# Side-chain replacements in a nanobody against a bacterial GIY-YIG domain-containing protein

The target, a bacterial GIY-YIG domain-containing protein, has the sequence: MERGGCVYIITNYNNTTFYTGVTSDIQSRIYEHINHTHEHAFSKRYKLSKLVYYKFYPSIEEAINEEKRIKGGSRLKKITLIETLNPRWEDLYQKEVKHW

The starting nanobody has the sequence: QVQLVESGGGVVQPGRSLRLSCAASGFTVSEYVMGWYRQAPGKQRELVAKILPFQHRTNYADSVKGRFTISRDNSKNTMYLQMNSLKPEDTAVYYCAARWFSVVAGTQEYWGQGTQVTVSS

Modelled complex:
């Protein structure tokens, strides 16, 4: 059976710099960002570790396509997307994902 | 209204198999984190298996790895636990659960009423 993918957005403490990613294991990937291991150079440099958005897709291919669309969009579009799910800009890893 | 109903429990001999079902209503099983938990008499409830949306990832307790398999059938909106090579220490009440975050209501956690599994010679 085909495995789904997860698109996510992480940010810094001040919610000013965003990184959009895609993963087949959201719990492990965000843990790596928090502990700065196996981390993308951009997210490591800007200390991006607060998970503010995620969405699951039925296939990894669909998730990759959506990740590309989000990356190519404006900053305002990313903020709008985040606030639709997470208007309080809570750390969704701390609140939810780590407890799954 | 969200509802989870377990079935498939029973009394079986060691080494036999059972399949538990968790029929869901009020949400789509493939889109949420779901799991099976169990509680034996005098013990704390423990996670047995969990499955992330769209089978993104499955995880199992060490005590059941290789013997139990969690799955979903989206057409029946039902989650399953296939339990093979059952042992007396698997005796417990088994619960299905679903968990998600709602902006309005915060963390939501829903449980079934449980189904008894007894493994005895």

The site has two neighbouring regions. The binder's CDR2 lies against target G4, S24 to I26 and F56 to P58, while CDR3 meets the helix bearing target E96. Binder V33, K50 and L52 gather around the target's terminal residue, W100.

All structures and binding outcomes here come from computation, not experiment. Numbering is sequential along each chain and follows no antibody scheme. Each candidate is compared with the parent sequence, the best design so far, and replacements always refer to the binder.

## 1. Q55E

If Q55E goes ahead, the parent sequence is predicted to be outperformed as a binder. In CDR2, Q55 rests against target M1, whereas E55 only grazes target R3 and G4. A negative charge near that arginine may help, although such light contact hardly explains the gain. E55 is carried forward.

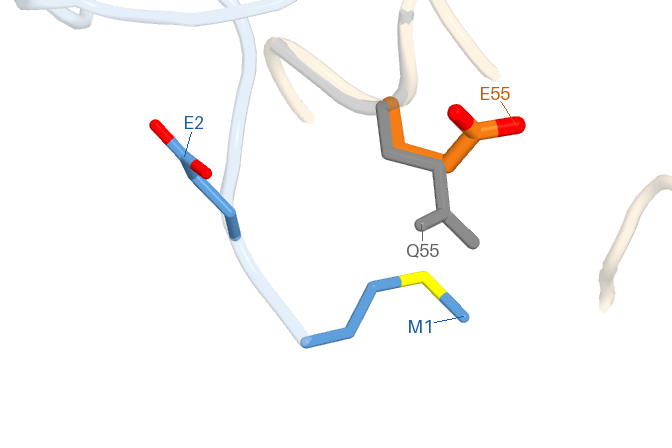
Q55E near target M1 and E2, with the old side chain gray, the new one orange and target residues blue. Throughout, dashed lines are the polar contacts of just the one model drawn; some don't hold up in repeat predictions, and the text doesn't count them.

## 2. L52K and T107V

Taken together, L52K and T107V appear to disfavor predicted binding strongly. In the parent, L52 in CDR2 lies against target W100, and T107 in CDR3 hydrogen-bonds to target E96. The candidate cannot be placed reliably on the target. Lysine brings charge to a hydrophobic contact and valine lacks a hydroxyl, so either could be responsible. Neither is kept.

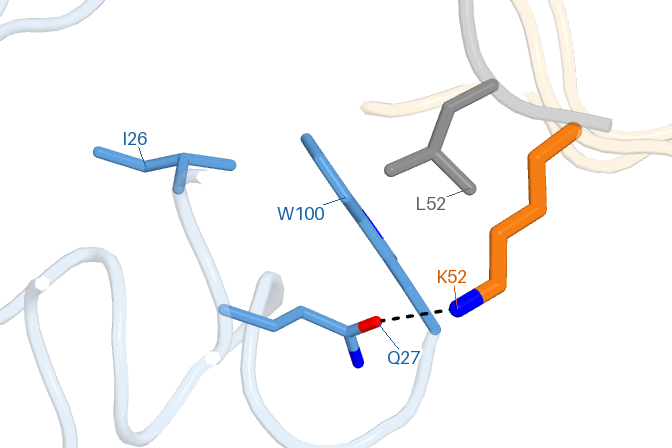
L52K with target I26, Q27 and W100.

## 3. H56S and R57H

From what the model says, H56S with R57H likely enhances binding greatly. In CDR2, H56 hydrogen-bonds to the target backbone at G4 and S24 to I26; the smaller S56 gives up those bonds but still touches target G4, S24 and F56. R57 forms a salt bridge with target D25 while lying near the like-charged target R3, whereas H57 holds D25 through a hydrogen bond.

Less crowding and less repulsion are plausible reasons, but their contributions cannot be separated. Both replacements enter the parent sequence.

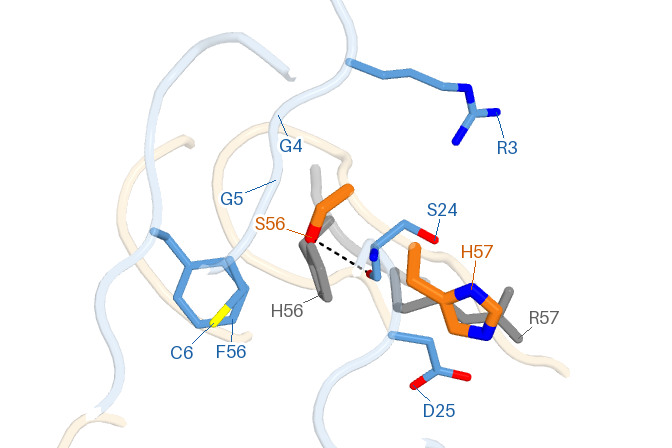
H56S and R57H among target R3, G4, S24, D25 and F56.

## 4. F101Y

If F101Y is made, the candidate is expected to bind about as well as the parent sequence. Either ring at this CDR3 position leans on target K95 and E96, and tyrosine adds a hydrogen bond to target E90. That bond may only repay the cost of taking the hydroxyl out of water. F101 stays.

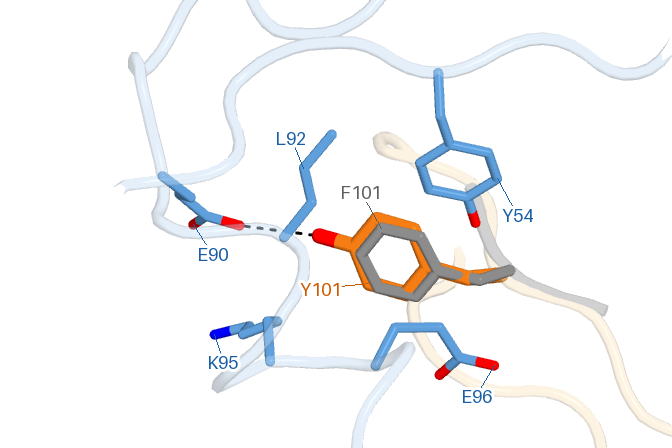
F101Y with target E90, K95 and E96.

## 5. S56W and F101H

As a pair, S56W and F101H appear to weaken modelled binding severely. S56 sits against target G4, S24 and F56, and F101 against target K95 and E96, but the candidate yields no dependable arrangement. Tryptophan may be too bulky for the first site, or histidine too polar for the second. The parent sequence stands.

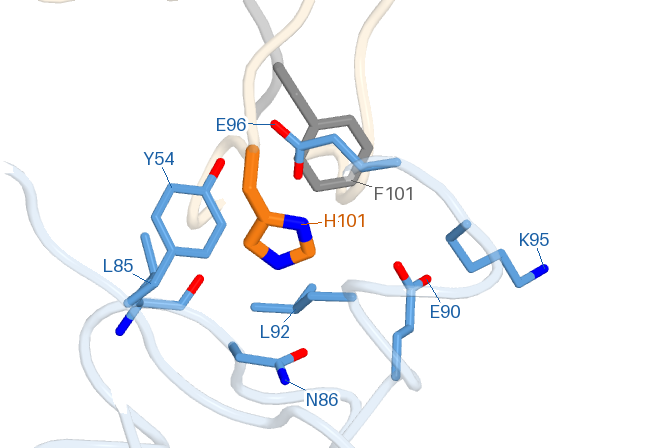
F101H with target Y54, L92, K95 and E96.

## 6. P53L and R99G

According to the model, P53L with R99G likely diminishes binding greatly. P53 in CDR2 contacts target F56, and R99 in CDR3 forms a salt bridge with target E96. The new contacts are uncertain, but glycine cannot supply that charge, and losing proline may loosen CDR2. Both replacements are dropped.

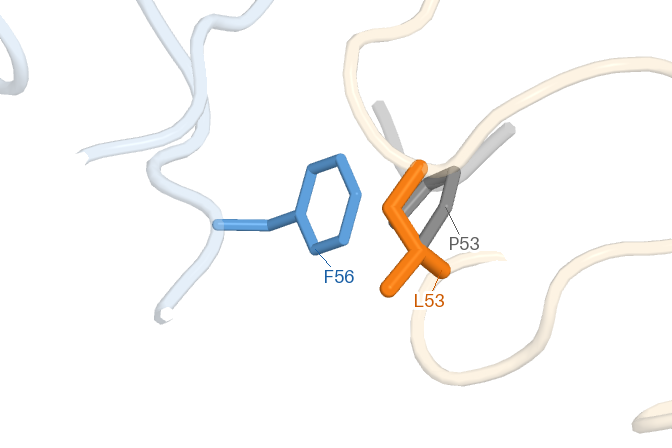
P53L beside target F56, with the candidate superimposed on the parent's bound position.

## 7. F101N

If F101N goes ahead, the parent sequence is predicted to remain the better binder. Asparagine leaves target K95 and E96 for target Y54, which it touches and hydrogen-bonds through backbone. Binder V103 gains contact with target L92, but binder S56 parts from target F56 and the salt bridge from binder R99 to target E96 breaks. The aromatic ring may therefore help position other parts of the interface. F101 is retained.

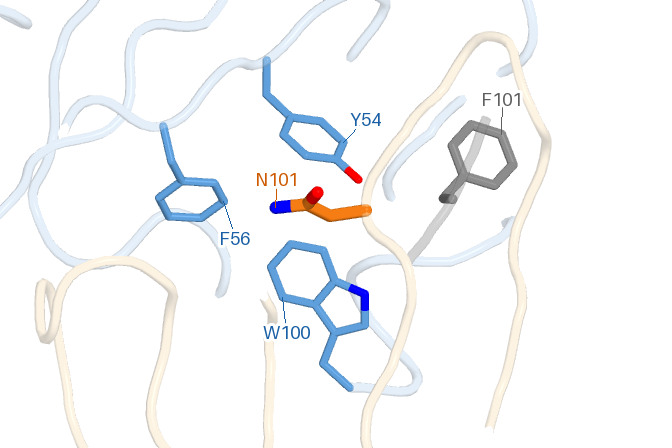
F101N with target Y54, F56 and W100, the parent being superimposed on the candidate's bound position.

## 8. V33Q

Taken on its own, V33Q appears to disfavor computed binding. This CDR1 position touches target W100 before and after, and binder V103 even gains contact with target L85, so the contacts alone do not explain the decline. A polar amide may suit the tryptophan ring less well than a hydrocarbon does. The parent is unchanged.

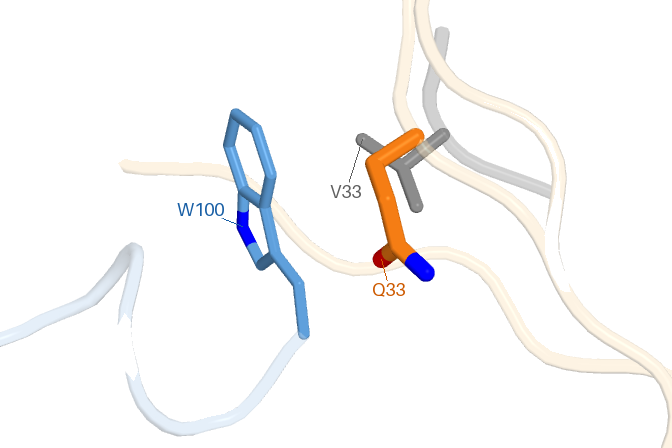
V33Q beside target W100.

## 9. V33K and R99Y

From what the model says, V33K with R99Y likely reduces binding sharply. The parent's V33 meets target W100 and its R99 pairs with target E96; no trustworthy complex emerges for the candidate. The pair adds charge at a nonpolar contact and removes it from a salt bridge, and either change could be costly. Neither is adopted.

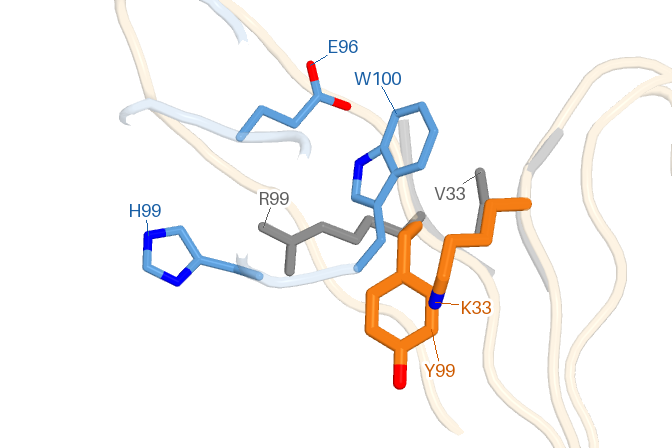
V33K and R99Y with target E96, H99 and W100.

## 10. L52R and H57R

If L52R and H57R are introduced, the parent sequence is expected to be by far the better binder. L52 touches target W100 and H57 hydrogen-bonds to target D25, but where the arginines would settle is unresolved. The starting design accommodates R57, which casts more suspicion on R52, though renewed repulsion from target R3 may contribute. Both are discarded.

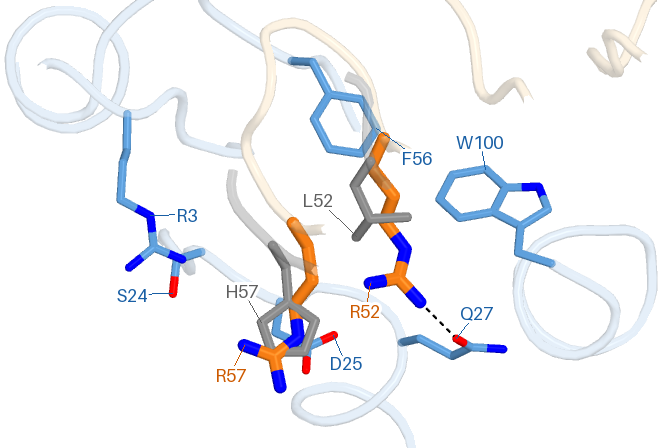
L52R and H57R with target R3, D25, F56 and W100.

## 11. L52K and T107K

In combination, L52K and T107K appear to disfavor predicted binding heavily. They replace the leucine against target W100 and the threonine hydrogen-bonded to target E96, leaving the binding geometry uncertain. K107 could in principle pair with that glutamate, but any benefit is outweighed. Every candidate with a positive charge at binder position 52 fares badly, although none isolates it. The parent sequence is kept.

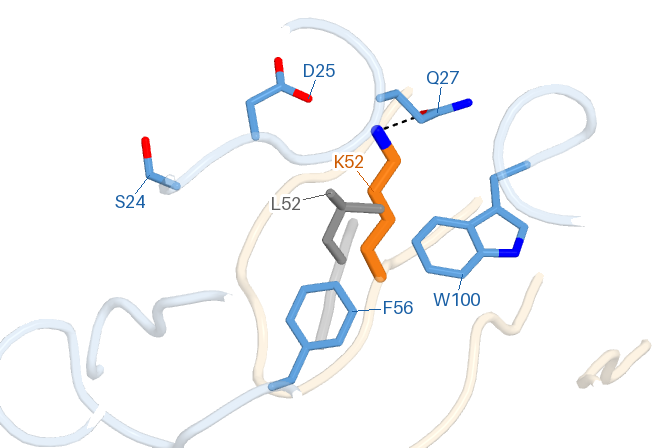
L52K with target D25, Q27, F56 and W100.

## 12. V33L and E55Q

By the model's account, V33L with E55Q likely enhances binding. L33 keeps the contact with target W100, and its longer nonpolar side chain may cover the ring better. E55, which in this parent has a backbone hydrogen bond with target R3, reverts to a glutamine that bonds to the backbone of target E2.

The earlier advantage of glutamate might suggest that leucine supplies the gain, but CDR2 has since changed and neither replacement is tested alone here. Both are carried forward.

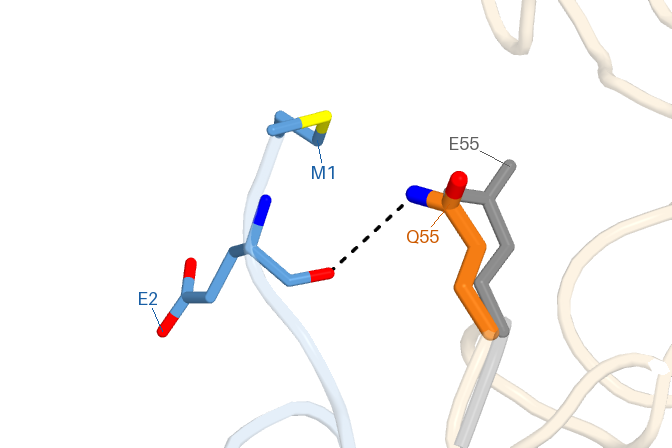
E55Q near target M1 and E2.

## 13. P53Q and S56R

If P53Q and S56R go ahead, the parent sequence is predicted to remain much the better binder. P53 and S56 both touch target F56, and the serine, lying by target G4, now also hydrogen-bonds to the backbone of target S24. The model finds no convincing fit for the candidate. Arginine may overfill this space, or glutamine may relax the loop. Neither is retained.

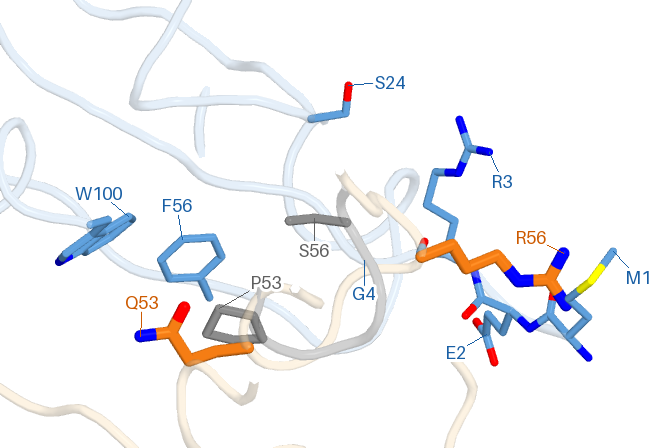
P53Q and S56R with target G4, S24 and F56, the candidate being superimposed on the parent's bound position.

## 14. L33I and R99Y

Taken together, L33I and R99Y appear to lower computed binding greatly. I33 still meets target W100. R99 pairs with target E96 and lies against target W100, whereas Y99 finds no lasting partner, and binder F101 slips off target K95. This points to the lost arginine, without excluding an effect of isoleucine. The parent sequence stands.

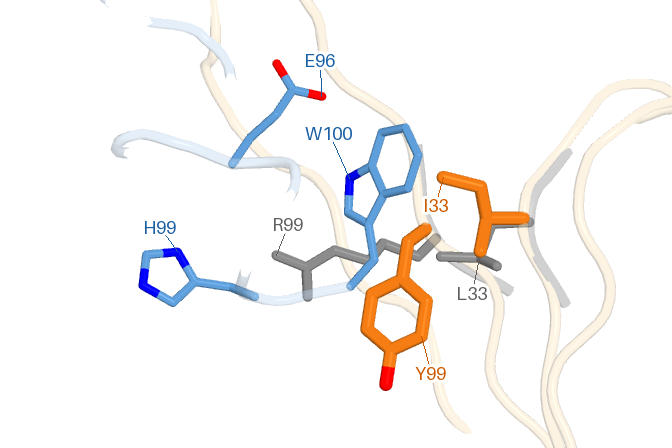
L33I and R99Y with target E96, H99 and W100.

## 15. L52M and R99K

From what the model says, L52M with R99K likely diminishes binding severely. M52 keeps target W100 but exchanges target F56 for Q27. K99 merely brushes target H99, in place of arginine's contacts with target E96 and W100. Binder S56 also loses its hold on target S24, and binder T107 its hydrogen bond to target E96. Positive charge alone may thus be insufficient at binder position 99, although methionine could share the blame. Both are dropped.

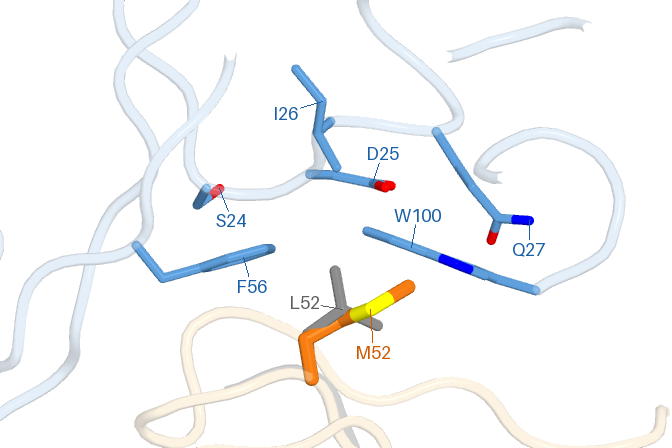
L52M with target Q27, F56 and W100.

## 16. F101L

If F101L is made, the parent sequence is expected to bind far better than the candidate. Leucine settles on target F56 and W100 instead of K95 and E96. Binder V103 gains target L92, but binder R99 loses its salt bridge and its contact with target W100, and binder S56 loses its hydrogen bond to target S24. As with asparagine, removing the ring seems to rearrange the interface, so hydrophobicity alone is probably not enough. F101 stays.

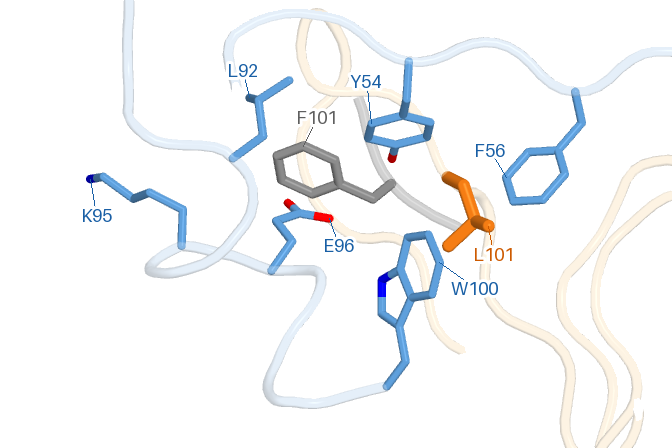
F101L with target F56, K95, E96 and W100.

## The best design and the preferences of the site

Candidate 12 is the best overall, differing from the start by V33L, H56S and R57H. It is predicted to bind far better than the starting nanobody, and its interface is modelled with confidence.

Its sequence is: QVQLVESGGGVVQPGRSLRLSCAASGFTVSEYLMGWYRQAPGKQRELVAKILPFQSHTNYADSVKGRFTISRDNSKNTMYLQMNSLKPEDTAVYYCAARWFSVVAGTQEYWGQGTQVTVSS

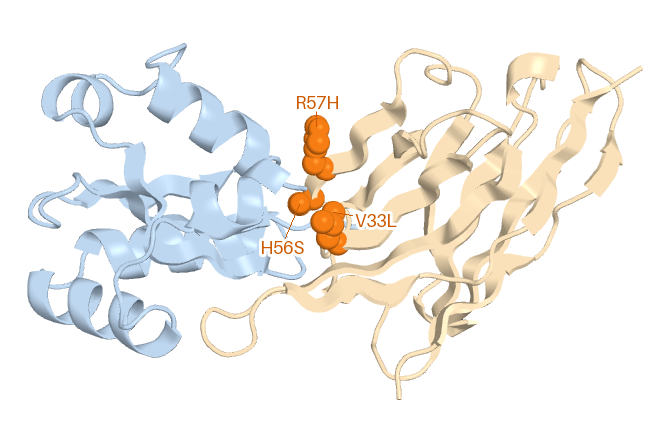
The whole final complex, with the target pale blue, the binder pale orange and side chains that differ from the start as orange spheres.

The predictions favor nonpolar side chains at binder positions 33 and 52, here both leucine, against target W100. Binder K50, never varied, hydrogen-bonds to that residue's backbone and to target Q27. Along CDR2, they favor P53 and the unvaried F54 against target F56, and the combination of a small S56 by target S24 with a hydrogen-bonding H57 at target D25. Binder position 55 accepts glutamine or glutamate. In CDR3, they favor R99 and T107 engaging target E96, supported by phenylalanine or tyrosine at 101.

On the evidence of single replacements, the predictions argue against glutamine at binder position 33 and asparagine or leucine at 101. Less certainly, because the evidence comes from pairs, they argue against positive charge at 33 or 52, bulky residues at 56, and replacing binder P53, R99 or T107.